Point mutations in a minibinder against a DUF2267 domain-containing protein

The target was a DUF2267 domain-containing protein from Streptosporangiaceae.

Target sequence: MKEHDFLSVISDETGLSHEEAEILVVATLETLAERLTPDEADDLASELPEAFREPLLTGGSPEDFGVEEFVERVARRSTGDVVDVREDIHAVFSALRLAVTPGEFDDVLAHLPGEYAQIL

Starting binder sequence: HFSLTNYERPREIFLRRFERVVAEFRRERGEEPEEEARERLLELLREAAEEALEEAGFEPGSPEFEFGVRYLSIYAARRVRRRRPEYLAR

All structures and outcomes here were predicted by a model rather than measured, and real binding may differ.

The L4G form of the binder was predicted to grip the target far less tightly than the starting design, our first template. Leu4, in the binder's first helix, had rested against the target's Val26, Ala27, Glu30 and Arg77, with its backbone hydrogen-bonded to Glu30. With glycine there, the binder could not be placed reliably, probably because glycine both removes the nonpolar packing and makes the backbone more flexible.

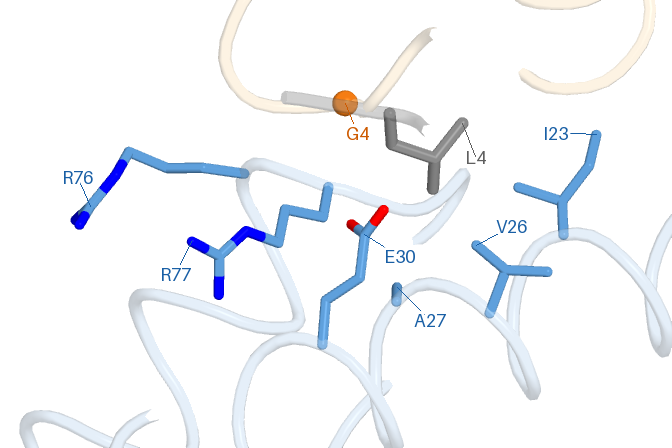
L4G near target Val26, Ala27, Glu30 and Arg77, with the old side chain in gray, the new residue in orange and the target's residues in blue. Throughout, dashed lines are the polar contacts of just the one model drawn; the text goes by what most predictions agree on, which may be fewer bonds.

Relative to the template, T5R made a far better predicted binder. Thr5 had only grazed the target's Glu30 and Arg77. The longer arginine formed a salt bridge with target Glu34, hydrogen-bonded to Thr58 and Glu30, and lay along Glu30. A positive charge suits this acidic patch, and the gains apparently outweighed its closeness to target Arg77. Binder Tyr75 also gained contacts with target Ser78 and Gly80. This mutant became the template.

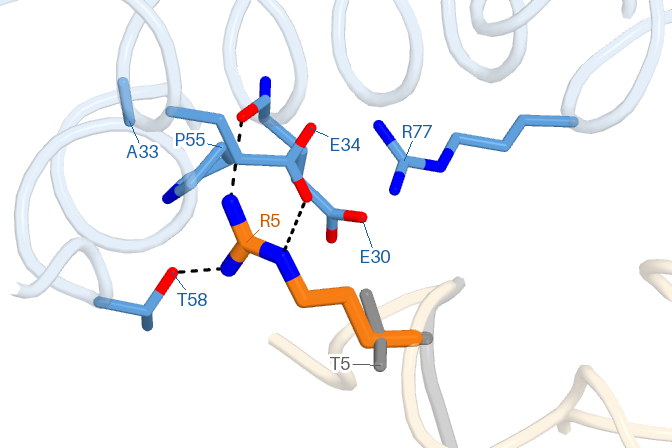
T5R among target Glu30, Glu34, Thr58 and Arg77.

For R5N with I74R, predicted binding was far lower. Asparagine lacks the reach and charge that Arg5 had used at target Glu34, while Ile74, in the binder's third helix, had been seated against target Glu19, Glu20 and Ile23. No dependable complex emerged, and either mutation could have been responsible.

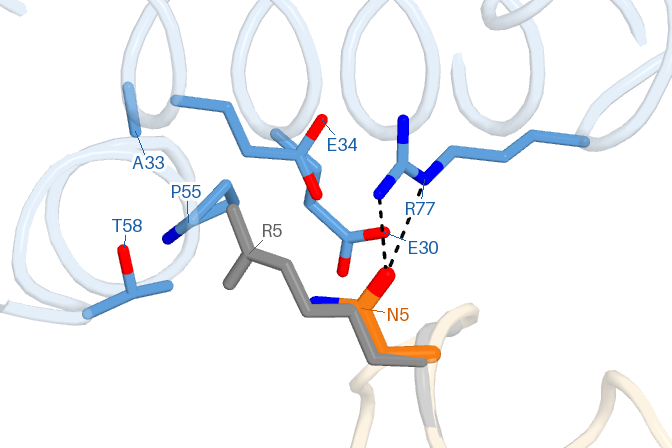
R5N with target Glu30, Glu34, Thr58 and Arg77.

The binder was next altered by R78N, and its modelled grip loosened. Arg78 had lain against target Leu16 and Thr79 and paired with Asp88, whereas asparagine touched only Glu20. The short polar side chain seemed to replace neither the charge nor the hydrocarbon stem of arginine.

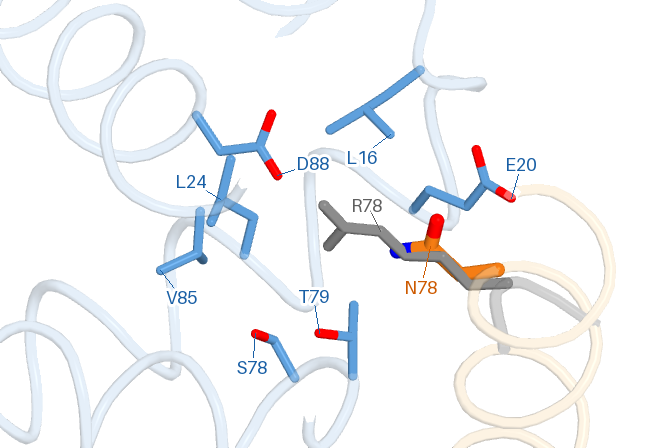
R78N with target Leu16, Glu20, Thr79 and Asp88.

The mutant carrying S3Y and I74R was expected to hold the target far less tightly. Ser3, in the binder's opening loop, had hydrogen-bonded to target Glu30, and Ile74 had covered target Ile23 and its neighbours. Neither mutant containing I74R docked convincingly, which cast suspicion on burying an arginine there, although that mutation was never tested alone.

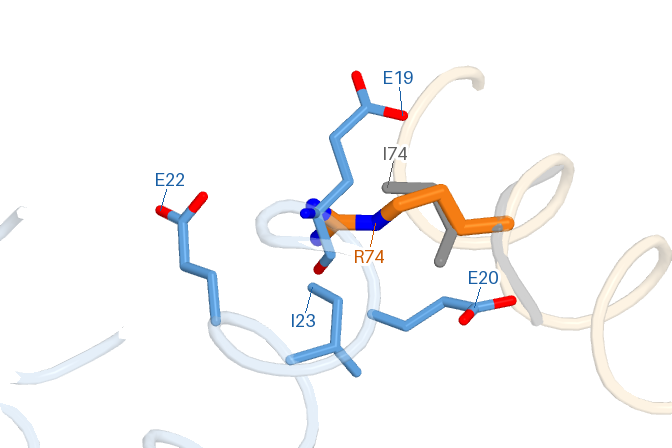
I74R laid onto the earlier design's pose, beside target Glu19, Glu20, Glu22 and Ile23.

Compared with the template, R81H gave a much poorer predicted binder. Arg81 had formed a salt bridge with target Glu20, but histidine, shorter and mostly uncharged, found no lasting partner. The bridge from binder Arg83 to target Asp81 disappeared too, as did the contact of binder Arg78 with target Leu16.

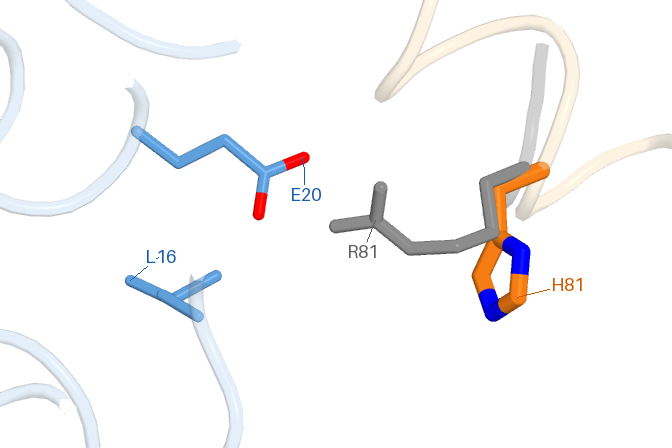
R81H beside target Leu16 and Glu20.

With R5K and R78L together, computed binding held about steady. Lys5 preserved the salt bridge to target Glu34 and the hydrogen bond to Thr58. Leu78 gave up the bridge to target Asp88 but leaned on Glu20 and Thr79, suggesting that nonpolar bulk could stand in for charge there. Neither mutation was carried forward.

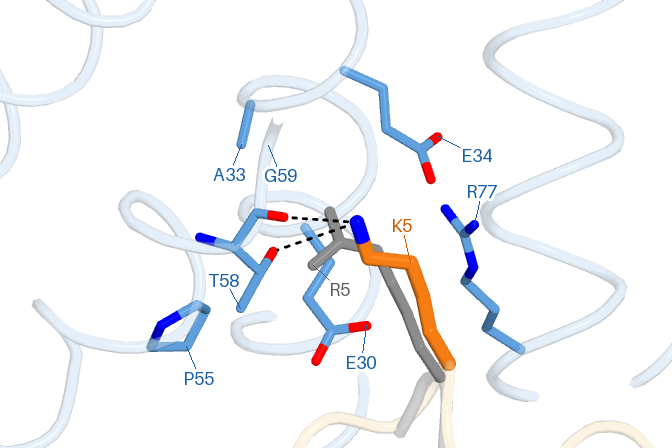
R5K among target Glu30, Glu34, Thr58 and Arg77.

The R79T mutation loosened the predicted grip greatly. Arg79 had reached into a target loop, pairing with Asp81 and hydrogen-bonding to the backbone of Gly80. Threonine made no persistent contact, and binder Tyr75 also lost its hold on Gly80, so the arginine may have steadied this whole stretch of the interface.

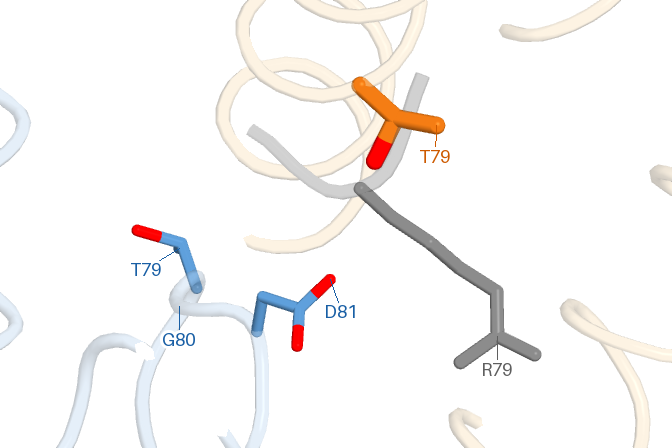
R79T beside target Thr79, Gly80 and Asp81.

The R81Y form gripped the target less tightly in the model. Like histidine, tyrosine lost the salt bridge to target Glu20 and made no stable contact of its own. The penalty was smaller, perhaps because binder Phe67 now met target Ile23, but both substitutions pointed to a need for positive charge at this position.

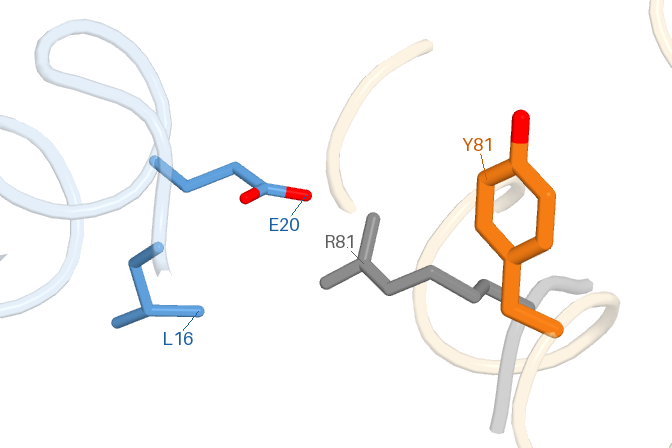
R81Y beside target Leu16 and Glu20.

Against the template, R11W made a far poorer predicted binder. Arg11, in the binder's first helix, had hydrogen-bonded to the backbone of target Arg76, despite their like charges. The mutant gave no trustworthy arrangement to inspect, though the rigid indole may simply have been too bulky for the site.

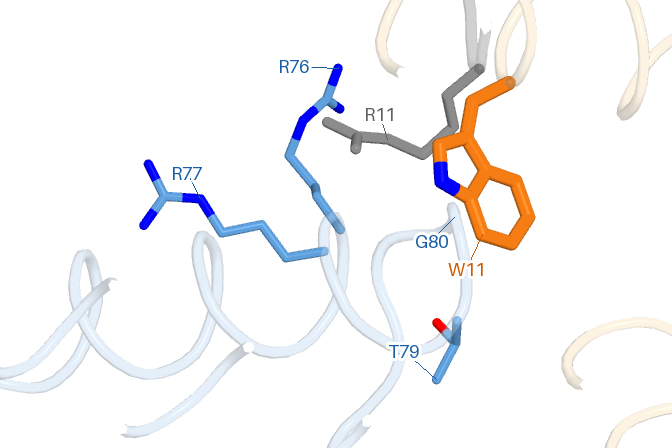
R11W near target Arg76, Arg77, Thr79 and Gly80.

For A77S with R78I, predicted binding was higher. Ala77 had made no regular contact, whereas serine touched target Glu20 and hydrogen-bonded to it. Ile78 surrendered the bridge to target Asp88 but fitted against Leu16, Glu20 and Thr79, and binder Arg82 also came to rest on Leu16. The new hydroxyl and the nonpolar packing could each have helped. This double mutant became the template.

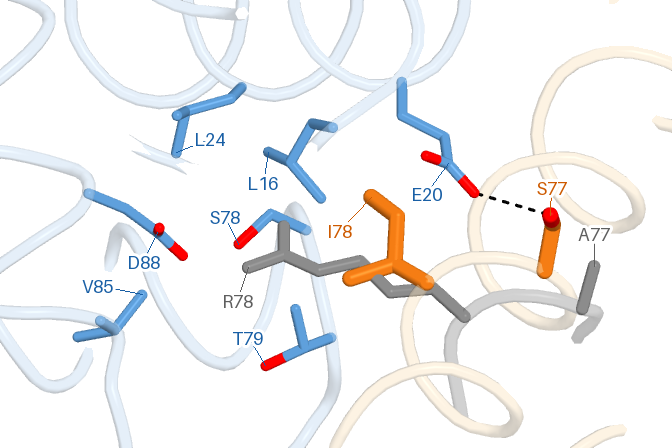
A77S and R78I with target Leu16, Glu20, Thr79 and Asp88.

The binder was then altered by L4K and S77R, which sharply weakened its predicted grip. Lysine put a charge where Leu4 had covered the target's nonpolar Val26 and Ala27, and arginine put a long side chain where the small Ser77 had met target Glu20. Without a credible complex, the cause remained open.

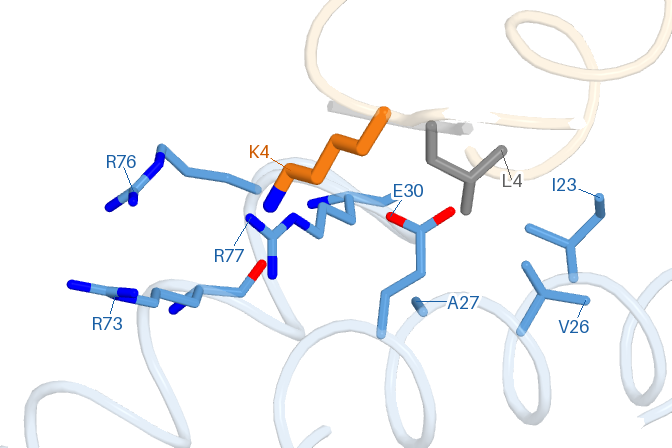
L4K laid onto the earlier design's pose, near target Val26, Ala27, Glu30 and Arg77.

The form with L4F and R82P was predicted to bind far less tightly. Again the model settled on no clear placement. Phenylalanine may have overfilled the site of Leu4. Proline removed the contacts of Arg82 with target Leu16, Asp84 and Asp88, and, lacking an amide hydrogen, may also have distorted the binder's third helix.

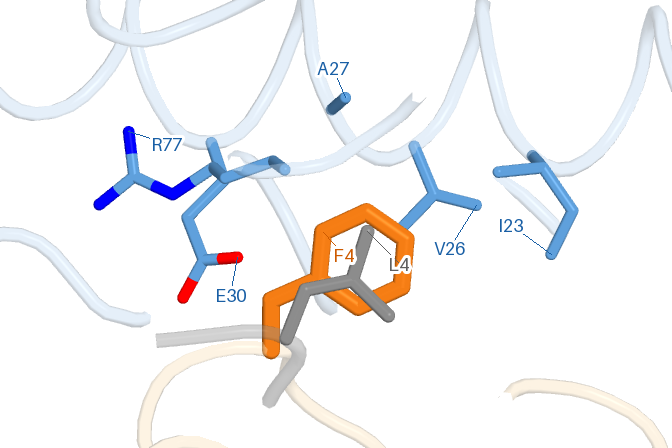
L4F with target Ile23, Val26, Ala27, Glu30 and Arg77.

Relative to the template, H1Y with R11A gave a roughly equivalent predicted binder. His1 had contacted target Glu54, and tyrosine spread further, over Glu30, Pro55 and Thr58, with a hydrogen bond to Glu30. Ala11 let go of target Arg76, while binder Glu8 formed salt bridges with target Arg76 and Arg77. Gains and losses may have cancelled, and the template was unchanged.

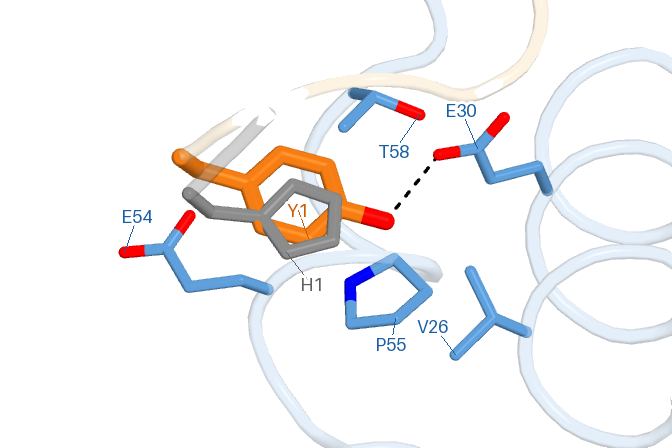
H1Y among target Glu30, Glu54, Pro55 and Thr58.

For R11D with S77K, computed binding fell steeply. Asp11 lost the hydrogen bond to target Arg76 and merely brushed Gly80. Lys77 did form a salt bridge with target Glu20 and touched Leu16, but the binder shifted, and its Leu4 came away from target Val26 and Ala27. That lost packing may have cost more than the bridge returned, though either mutation could have caused the shift.

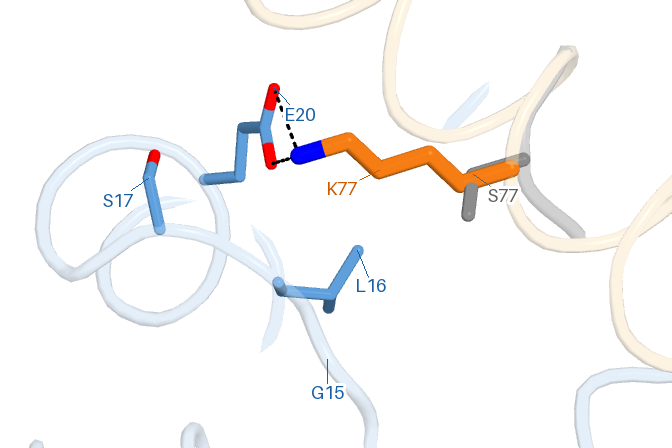
S77K near target Leu16, Ser17 and Glu20, with the old binder laid onto the new pose.

The binder was altered by R11A and Y75V, and its predicted grip tightened. Tyr75 had stretched across target Arg77 to Gly80, hydrogen-bonding to the Gly80 backbone, while valine touched only Ser78. Ala11 scarcely reached target Arg76, but binder Glu8 again paired with target Arg76 and Arg77. Removing Arg11 plausibly relieved repulsion and freed Glu8. Yet R11A had brought no net gain alongside H1Y, so it could not take the credit alone. Both mutations entered the template.

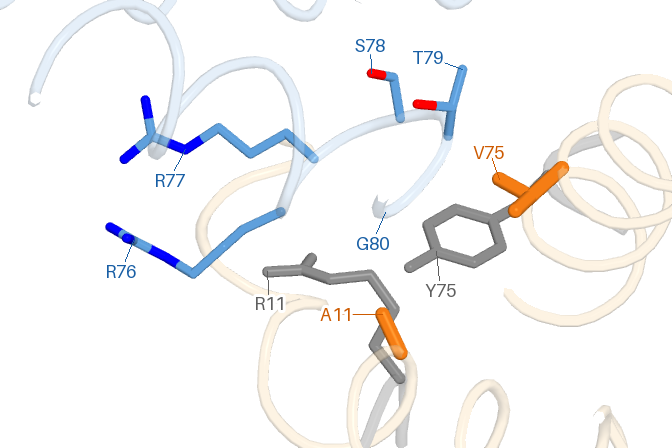
R11A and Y75V beside target Arg76, Arg77, Ser78, Thr79 and Gly80.

The I78D form was modelled as gripping far less tightly. Ile78 had nestled against target Leu16 and Glu20. Aspartate lost Leu16 and, despite a backbone hydrogen bond, set its negative charge next to that of Glu20. Repulsion and the loss of nonpolar contact probably both contributed.

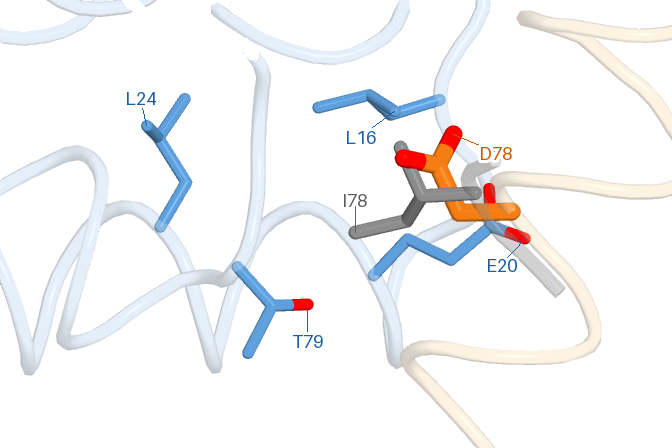
I78D with target Leu16, Glu20, Leu24 and Thr79.

Compared with the template, E8D with L15E made a poorer predicted binder. The shorter Asp8 kept the salt bridge to target Arg77 but no longer lay along it or reached Arg76. Binder residue 15 only skimmed the target near Gly80, as either leucine or glutamate. The contacts pointed to lost reach at position 8, although a cost from L15E could not be excluded.

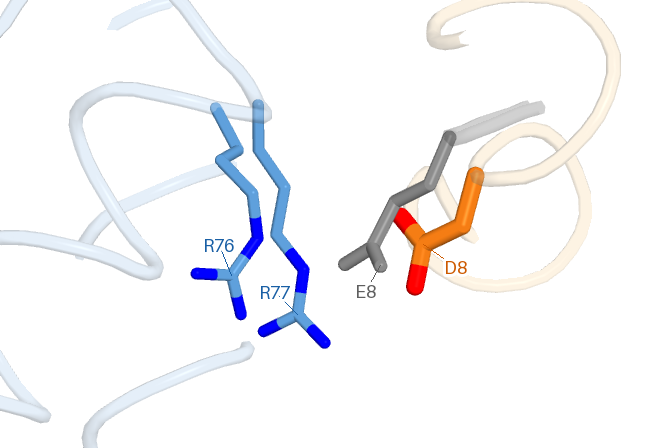
E8D beside target Arg76 and Arg77.

The best design overall carried T5R, R11A, Y75V, A77S and R78I. It was predicted to bind far better than the starting design, with a confidently modelled interface.

Final binder sequence: HFSLRNYERPAEIFLRRFERVVAEFRRERGEEPEEEARERLLELLREAAEEALEEAGFEPGSPEFEFGVRYLSIVASIRVRRRRPEYLAR

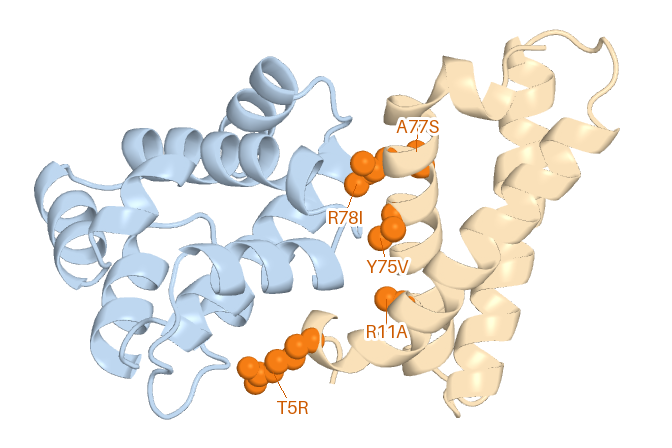
The final complex, with the target in pale blue, the binder in pale orange and the side chains that differ from the start as orange spheres.

The predictions favored a binder that engaged this target through its first and third helices. On the first, they favored leucine at position 4 against target Val26 and Ala27, a long positive side chain at 5 for target Glu34, and glutamate at 8 for target Arg76 and Arg77, a pairing that appeared when position 11 was alanine.

On the third helix, the favored design set Tyr71 and Ile74 against target Ile23, Val75 against target Ser78, and a nonpolar residue at 78 against target Leu16. Around these, binder Ser77 and Arg81 held target Glu20, Arg79 hydrogen-bonded to the backbone of target Thr79, and Arg82 and Arg83 paired with target Asp88 and Asp81, respectively.

The predictions disfavored glycine at 4, tryptophan at 11, a short polar or acidic residue at 78, and the loss of arginine at 79 or 81. With less certainty, because the mutations came in pairs, they also argued against lysine or phenylalanine at 4, aspartate at 8 or 11, long positive side chains at 74 or 77, and proline at 82.